A binder for this site on TRAF-interacting protein with FHA domain-containing protein A, from frogs and toads (Anura), faced a problem of mixed chemistry. Nonpolar side chains lay among acidic loops and scattered basic residues. Covering nonpolar surface is generally favorable, but taking water away from a charge is costly unless a polar partner replaces it.

The target sequence: MASACGDNDVDTEQTLTCLHIKMYHPHQHDRRIFSLIDLCKRHEMKAEEMVFFGRDINICKFKLLQNRVSRLQFSLQFFKPLNSSATSFEIKNLSKKTKLYVDGWELNYLNKVDLPAKCMIRFGEFQMLLEIENGESEDKFAVYCELSQFSLVQEIGHPVMLSIPENGLLNNTSHLSLSMSQTPPPVEVDENDV

The starting design, an 81-residue minibinder that met the target with two helices: SSEEKEAALEEIEVLLEFMAIQKEDIQHFMRKLAEDIGKGEYSEEQAKDALARLEVRYAEFQAKMEEKYEILFSLIRKLLQ

All structures and outcomes here were predicted by computation, and none was verified by measurement. Each mutant was made from the baseline, meaning the best design so far, and compared with it.

## Mutant 1: positions 14, 18 and 25

Relative to the starting baseline, a mutant with phenylalanine in place of Val14, valine in place of Phe18 and glutamine in place of Asp25 probably bound about the same. On helix 1, the ring at 14 kept target Arg71 and Leu72 and also reached Asp56 and Ile59, while the smaller residue at 18 lost target Phe52. Gln25 removed a negative charge near target Glu90 and hydrogen-bonded to target Gln77 and the backbone of Glu48.

Elsewhere, binder Glu24 gained a salt bridge to target Lys92, and binder Glu10 lost its bridge to target Arg71. Gains and losses may have cancelled, and the baseline was kept.

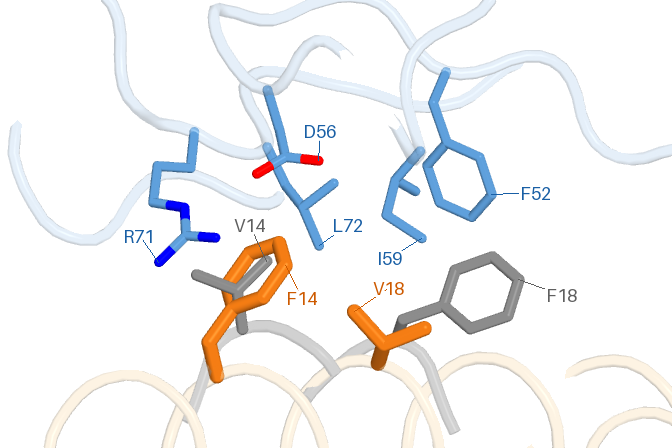
Phenylalanine in place of Val14 and valine in place of Phe18, with old side chains gray, new ones orange, and target Phe52, Asp56, Ile59, Arg71 and Leu72 blue. Each close-up shows one of several predicted models, with close polar atoms joined by dashes; the description keeps to bonds found in a majority of the models.

## Mutant 2: positions 22, 46 and 57

In this model, isoleucine in place of Gln22, methionine in place of Gln46 and glutamate in place of Arg57 appeared to leave the binder worse at binding. Ile22 only grazed the target. On helix 2, Met46 gave up the hydrogen bond to target Asn83, and Glu57 lay against target Glu48, where a positive side chain had been. Either the lost bond or the neighboring acids could have been responsible.

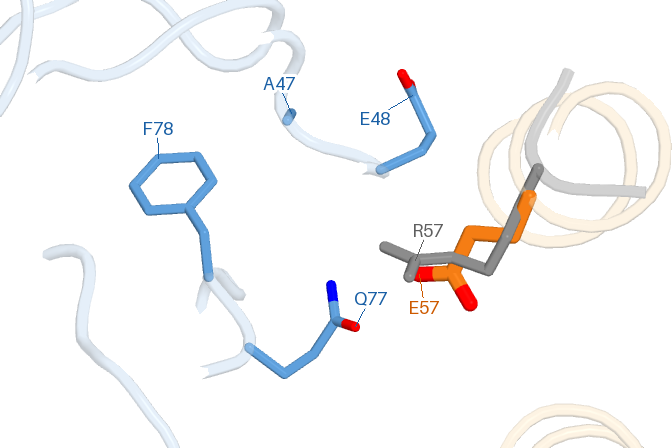
Glutamate in place of Arg57, with target Ala47, Glu48, Gln77 and Phe78.

## Mutant 3: position 25

Given phenylalanine in place of Asp25, the mutant was expected to fall short of the baseline in binding. The aspartate had rested on target Met50, near the like charge of Glu90, whereas the phenylalanine could not be placed reliably. Removing a repulsion was evidently not enough, perhaps because the ring was too bulky for this partly polar spot.

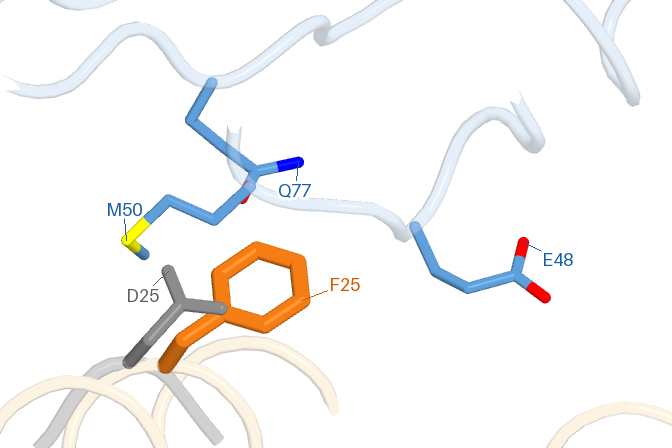
Phenylalanine in place of Asp25, with target Glu48, Met50 and Gln77.

## Mutant 4: positions 28 and 53

The short version for tyrosine in place of His28 and asparagine in place of Arg53: likely worse binding. His28 had lacked a steady partner, but Arg53 had formed salt bridges with target Glu138 and Asp139, which a short, neutral amide cannot do. That loss was a plausible cause, although the mutant's pose was uncertain and the changes were not separated.

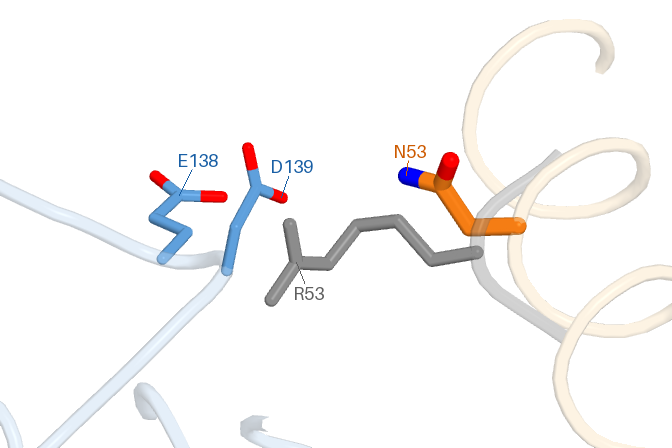
Asparagine in place of Arg53, with target Glu138 and Asp139.

## Mutant 5: position 60

It seemed that histidine in place of Glu60 was highly favorable to predicted binding. The glutamate, on helix 2, had bridged to target Lys46 but also pressed against the acidic Glu48. Histidine lay against target Glu48 and Glu49 and hydrogen-bonded to the latter, which also gained a salt bridge from binder Lys64. Exchanging an acid for a hydrogen-bonding ring beside this acidic loop probably outweighed the lost bridge. This mutant became the baseline.

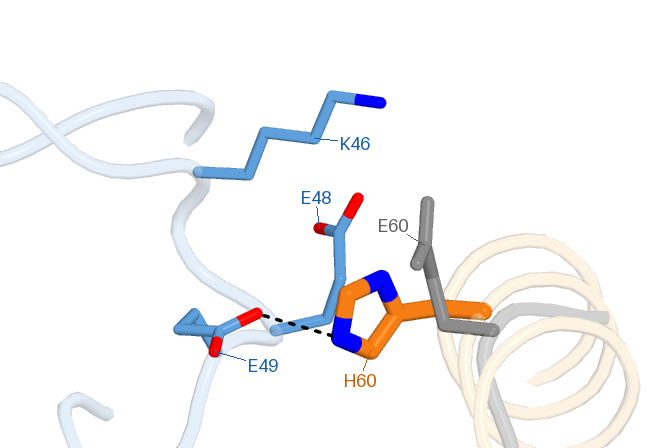
Histidine in place of Glu60, with target Lys46, Glu48 and Glu49.

## Mutant 6: position 56

Note on lysine in place of Val56: predicted binding stayed about level. Valine had scarcely reached target Glu48, while lysine formed salt bridges with both Glu48 and Asp139. Exposed ion pairs often repay little more than the cost of shedding water and ordering a flexible side chain, which may have applied here. The baseline kept its valine.

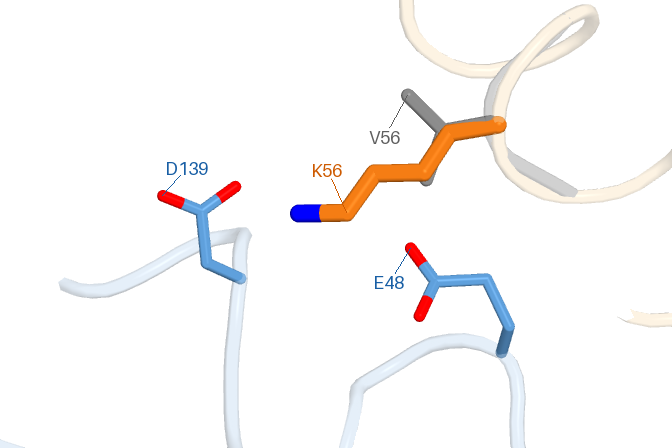
Lysine in place of Val56, with target Glu48 and Asp139.

## Mutant 7: positions 10, 21 and 57

Relative to the baseline, a mutant with lysine in place of Glu10, alanine in place of Ile21 and methionine in place of Arg57 probably bound far worse. No dependable pose emerged, so only the old contacts offered clues. Ile21 had covered target Met50, Phe52 and Leu94, a nonpolar patch that alanine was probably too small to span. The other changes put a positive charge at a position near target Arg71 and removed one beside target Glu48, so they may have shared the blame.

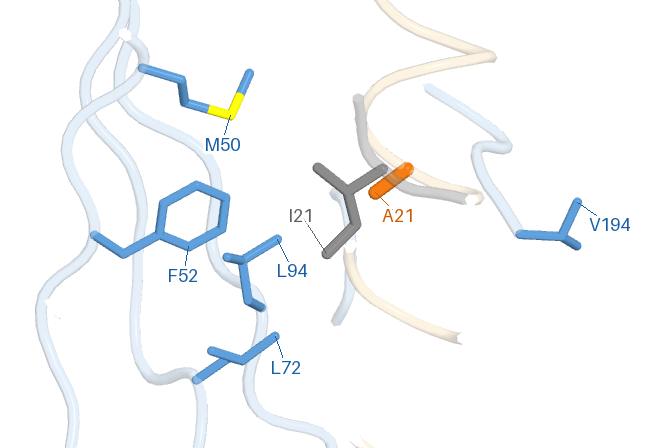
Alanine in place of Ile21, laid onto the earlier design's pose, with target Met50, Phe52, Leu72 and Leu94.

## Mutant 8: positions 10, 21 and 29

In this model, aspartate in place of Glu10, valine in place of Ile21 and aspartate in place of Phe29 appeared to leave the binder much worse at binding. Val21 kept target Leu94 but lost Met50 and Phe52. Asp29 gave up the ring's contact with target Gln77 and sat near the like charge of Glu90. New salt bridges, including Asp10 to target Arg71 and Asp29 to target Lys112, apparently could not make up for the thinner packing.

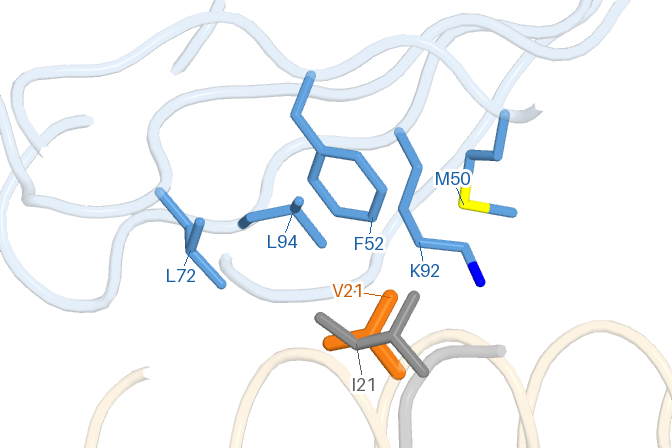
Valine in place of Ile21, with target Met50, Phe52, Leu72, Lys92 and Leu94.

## Mutant 9: positions 17 and 18

Given tryptophan in place of Glu17 and lysine in place of Phe18, the mutant was expected to fall far short of the baseline in binding. Glu17 had leaned on target Leu72, and Phe18 on target Phe52 and Ile59. Neither replacement could be located with confidence. A charge facing nonpolar surface may have been costly, as may the bulk of tryptophan.

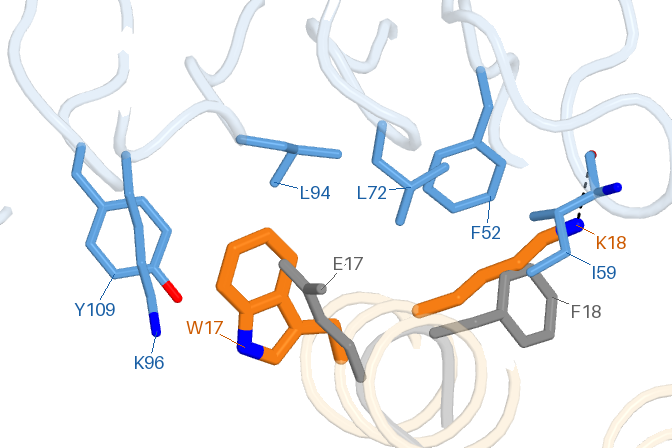
Tryptophan in place of Glu17 and lysine in place of Phe18, with target Phe52, Ile59, Leu72 and Tyr109.

## Mutant 10: positions 20, 53 and 60

The short version for leucine in place of Ala20, lysine in place of Arg53 and phenylalanine in place of His60: likely no change in binding. Leu20 found no lasting partner, and Lys53 bridged to target Glu138 but not Asp139. Phe60 lay against target Lys46, Glu48 and Glu49, although Glu49 lost both its hydrogen bond and its bridge from binder Lys64. Ring packing may have compensated for those polar contacts. The baseline stood.

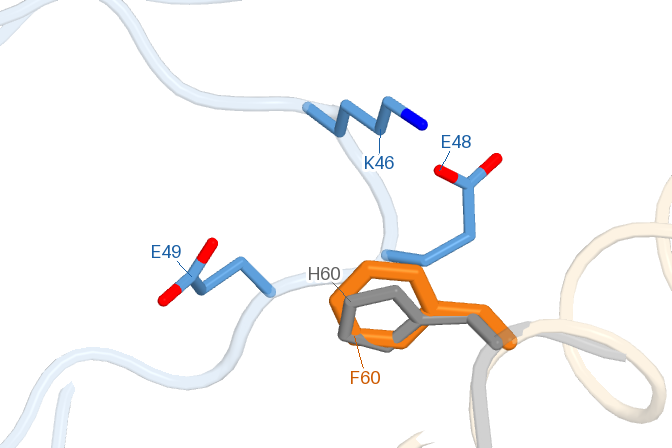
Phenylalanine in place of His60, with target Lys46, Glu48 and Glu49.

## Mutant 11: positions 53, 60 and 78

Note on lysine in place of Arg53, glycine in place of His60 and arginine in place of Lys78: predicted binding went down sharply. Lys53 again held target Glu138, and position 78 stayed out of contact. Gly60 made no steady contact, and binder Lys64 again lost target Glu49. Since the previous mutant had tolerated Lys53, suspicion fell on glycine, which offers no side chain for packing and tends to destabilize helices.

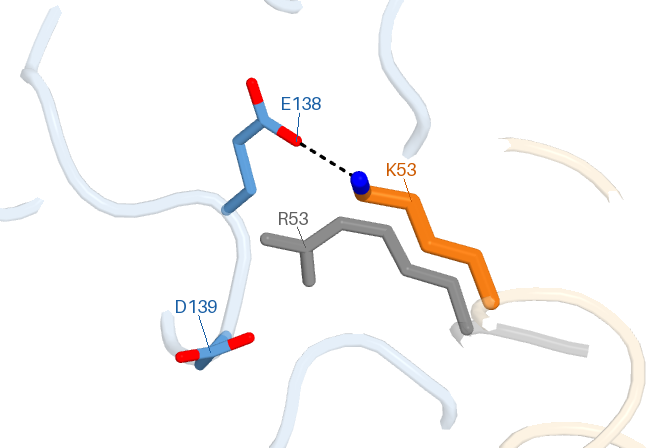
Lysine in place of Arg53, with target Glu138 and Asp139.

## Mutant 12: positions 28, 56 and 71

It seemed that glutamate in place of His28, lysine in place of Val56 and methionine in place of Ile71 were together favorable to predicted binding. Glu28 formed a salt bridge with target Lys112, which histidine had only brushed. Lys56 bridged to target Glu48 and Asp139, and Met71 newly reached target Asn58. Binder Arg57 also took over from Phe29 against target Gln77.

Lys56 alone had made little difference, so the gain probably required at least one of its companions. All three changes entered the baseline.

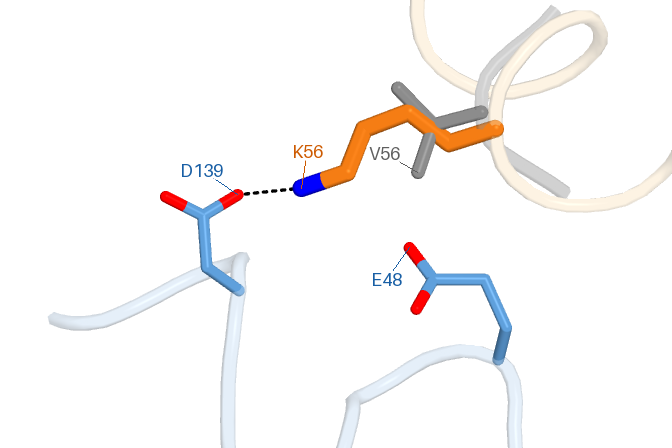
Lysine in place of Val56, with target Glu48 and Asp139.

## Mutant 13: position 52

Relative to the new baseline, a mutant with arginine in place of Ala52 probably bound about the same. Neither side chain engaged the target steadily from this helix 2 position, so the added charge presumably had little to act on. Binder Arg57 lost target Gln77 at no evident cost, and the change was not retained.

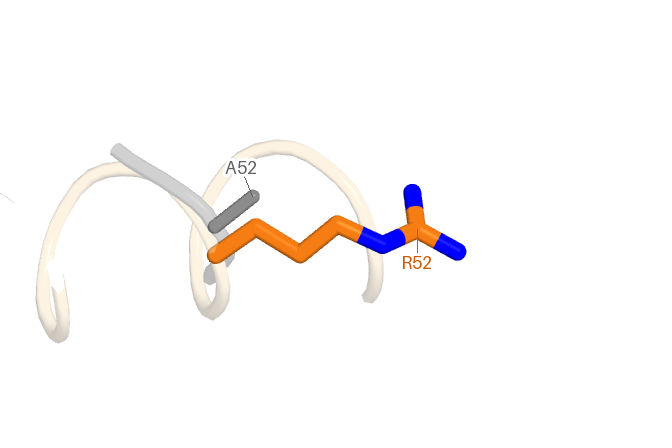
Arginine in place of Ala52, with no target residue near enough to be drawn.

## Mutant 14: positions 15, 21 and 28

In this model, glycine in place of Leu15, methionine in place of Ile21 and arginine in place of Glu28 appeared to leave the binder far worse at binding. Gly15 nearly lost target Ile59, and Met21 traded target Met50 and Phe52 for Leu72 while keeping Leu94. Arg28 paired with target Glu90 but approached the positive Lys112. The whole binder shifted, and its Gln46 lost the hydrogen bond to target Asn83. Poorer nonpolar anchoring of helix 1 was a reasonable explanation, though no single change could be blamed.

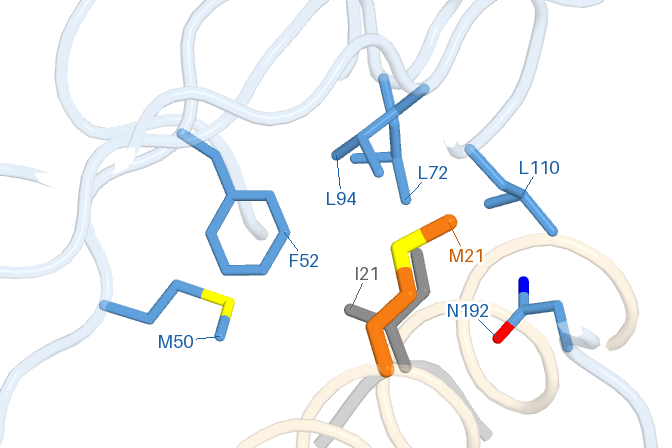
Methionine in place of Ile21, with target Met50, Phe52, Leu72 and Leu94.

## Mutant 15: positions 15 and 18

Given isoleucine in place of Leu15 and alanine in place of Phe18, the mutant was expected to surpass the baseline in binding. Ile15 still met target Ile59, and the much smaller Ala18 still met target Phe52 and Ile59. Binder Gln22 moved from target Met50 to Phe52, and binder Val14 lost target Ile59. The helix may have settled more comfortably without the ring, but such similar contacts did not clearly explain the gain. Both changes were kept.

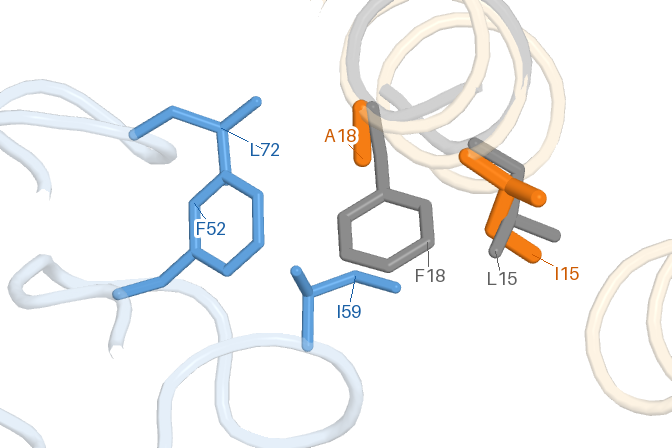
Alanine in place of Phe18 and isoleucine in place of Leu15, with target Phe52, Ile59 and Leu72.

## What the predictions favored

Mutant 15 was the best design overall, with far better predicted binding than the start. It carried the new residues Ile15, Ala18, Glu28, Lys56, His60 and Met71.

Its sequence: SSEEKEAALEEIEVILEAMAIQKEDIQEFMRKLAEDIGKGEYSEEQAKDALARLEKRYAHFQAKMEEKYEMLFSLIRKLLQ

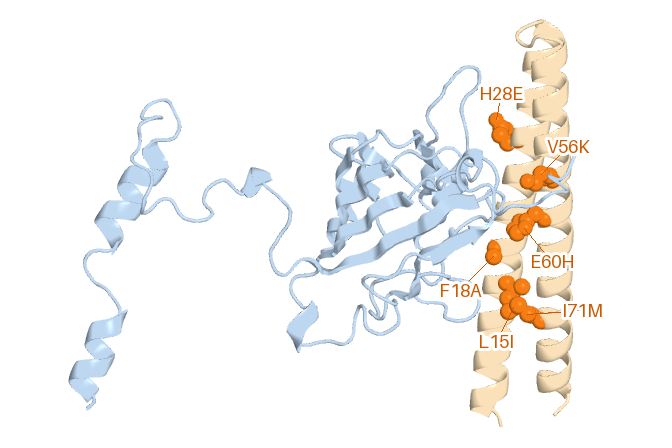
The whole final complex, with the target pale blue, the binder pale orange and the side chains that differ from the start as orange spheres.

On helix 1, the predictions favored nonpolar side chains at binder positions 14, 15, 18 and 21, facing target Met50, Phe52, Ile59, Leu72 and Leu94. Fit seemed to matter more than size: alanine sufficed at 18 alongside Ile15, whereas every mutant that replaced Ile21 fared far worse, always with other changes present.

On helix 2, they favored a ring at 60, histidine or phenylalanine, against target Glu48 and Glu49. The best design also offered this acidic surface positive side chains at 53, 56, 57 and 64, and kept Gln46 as a hydrogen-bond partner for target Asn83. Glu28 and Met71 were favored as a group with Lys56.

The predictions argued against an acid at binder position 60 and phenylalanine at 25. From combined changes, they also cautioned against glycine at 15 or 60, lysine at 18, acids at 29 or 57, and loss of the positive charge at 53. Above all, they did not favor adding salt bridges at the expense of nonpolar packing.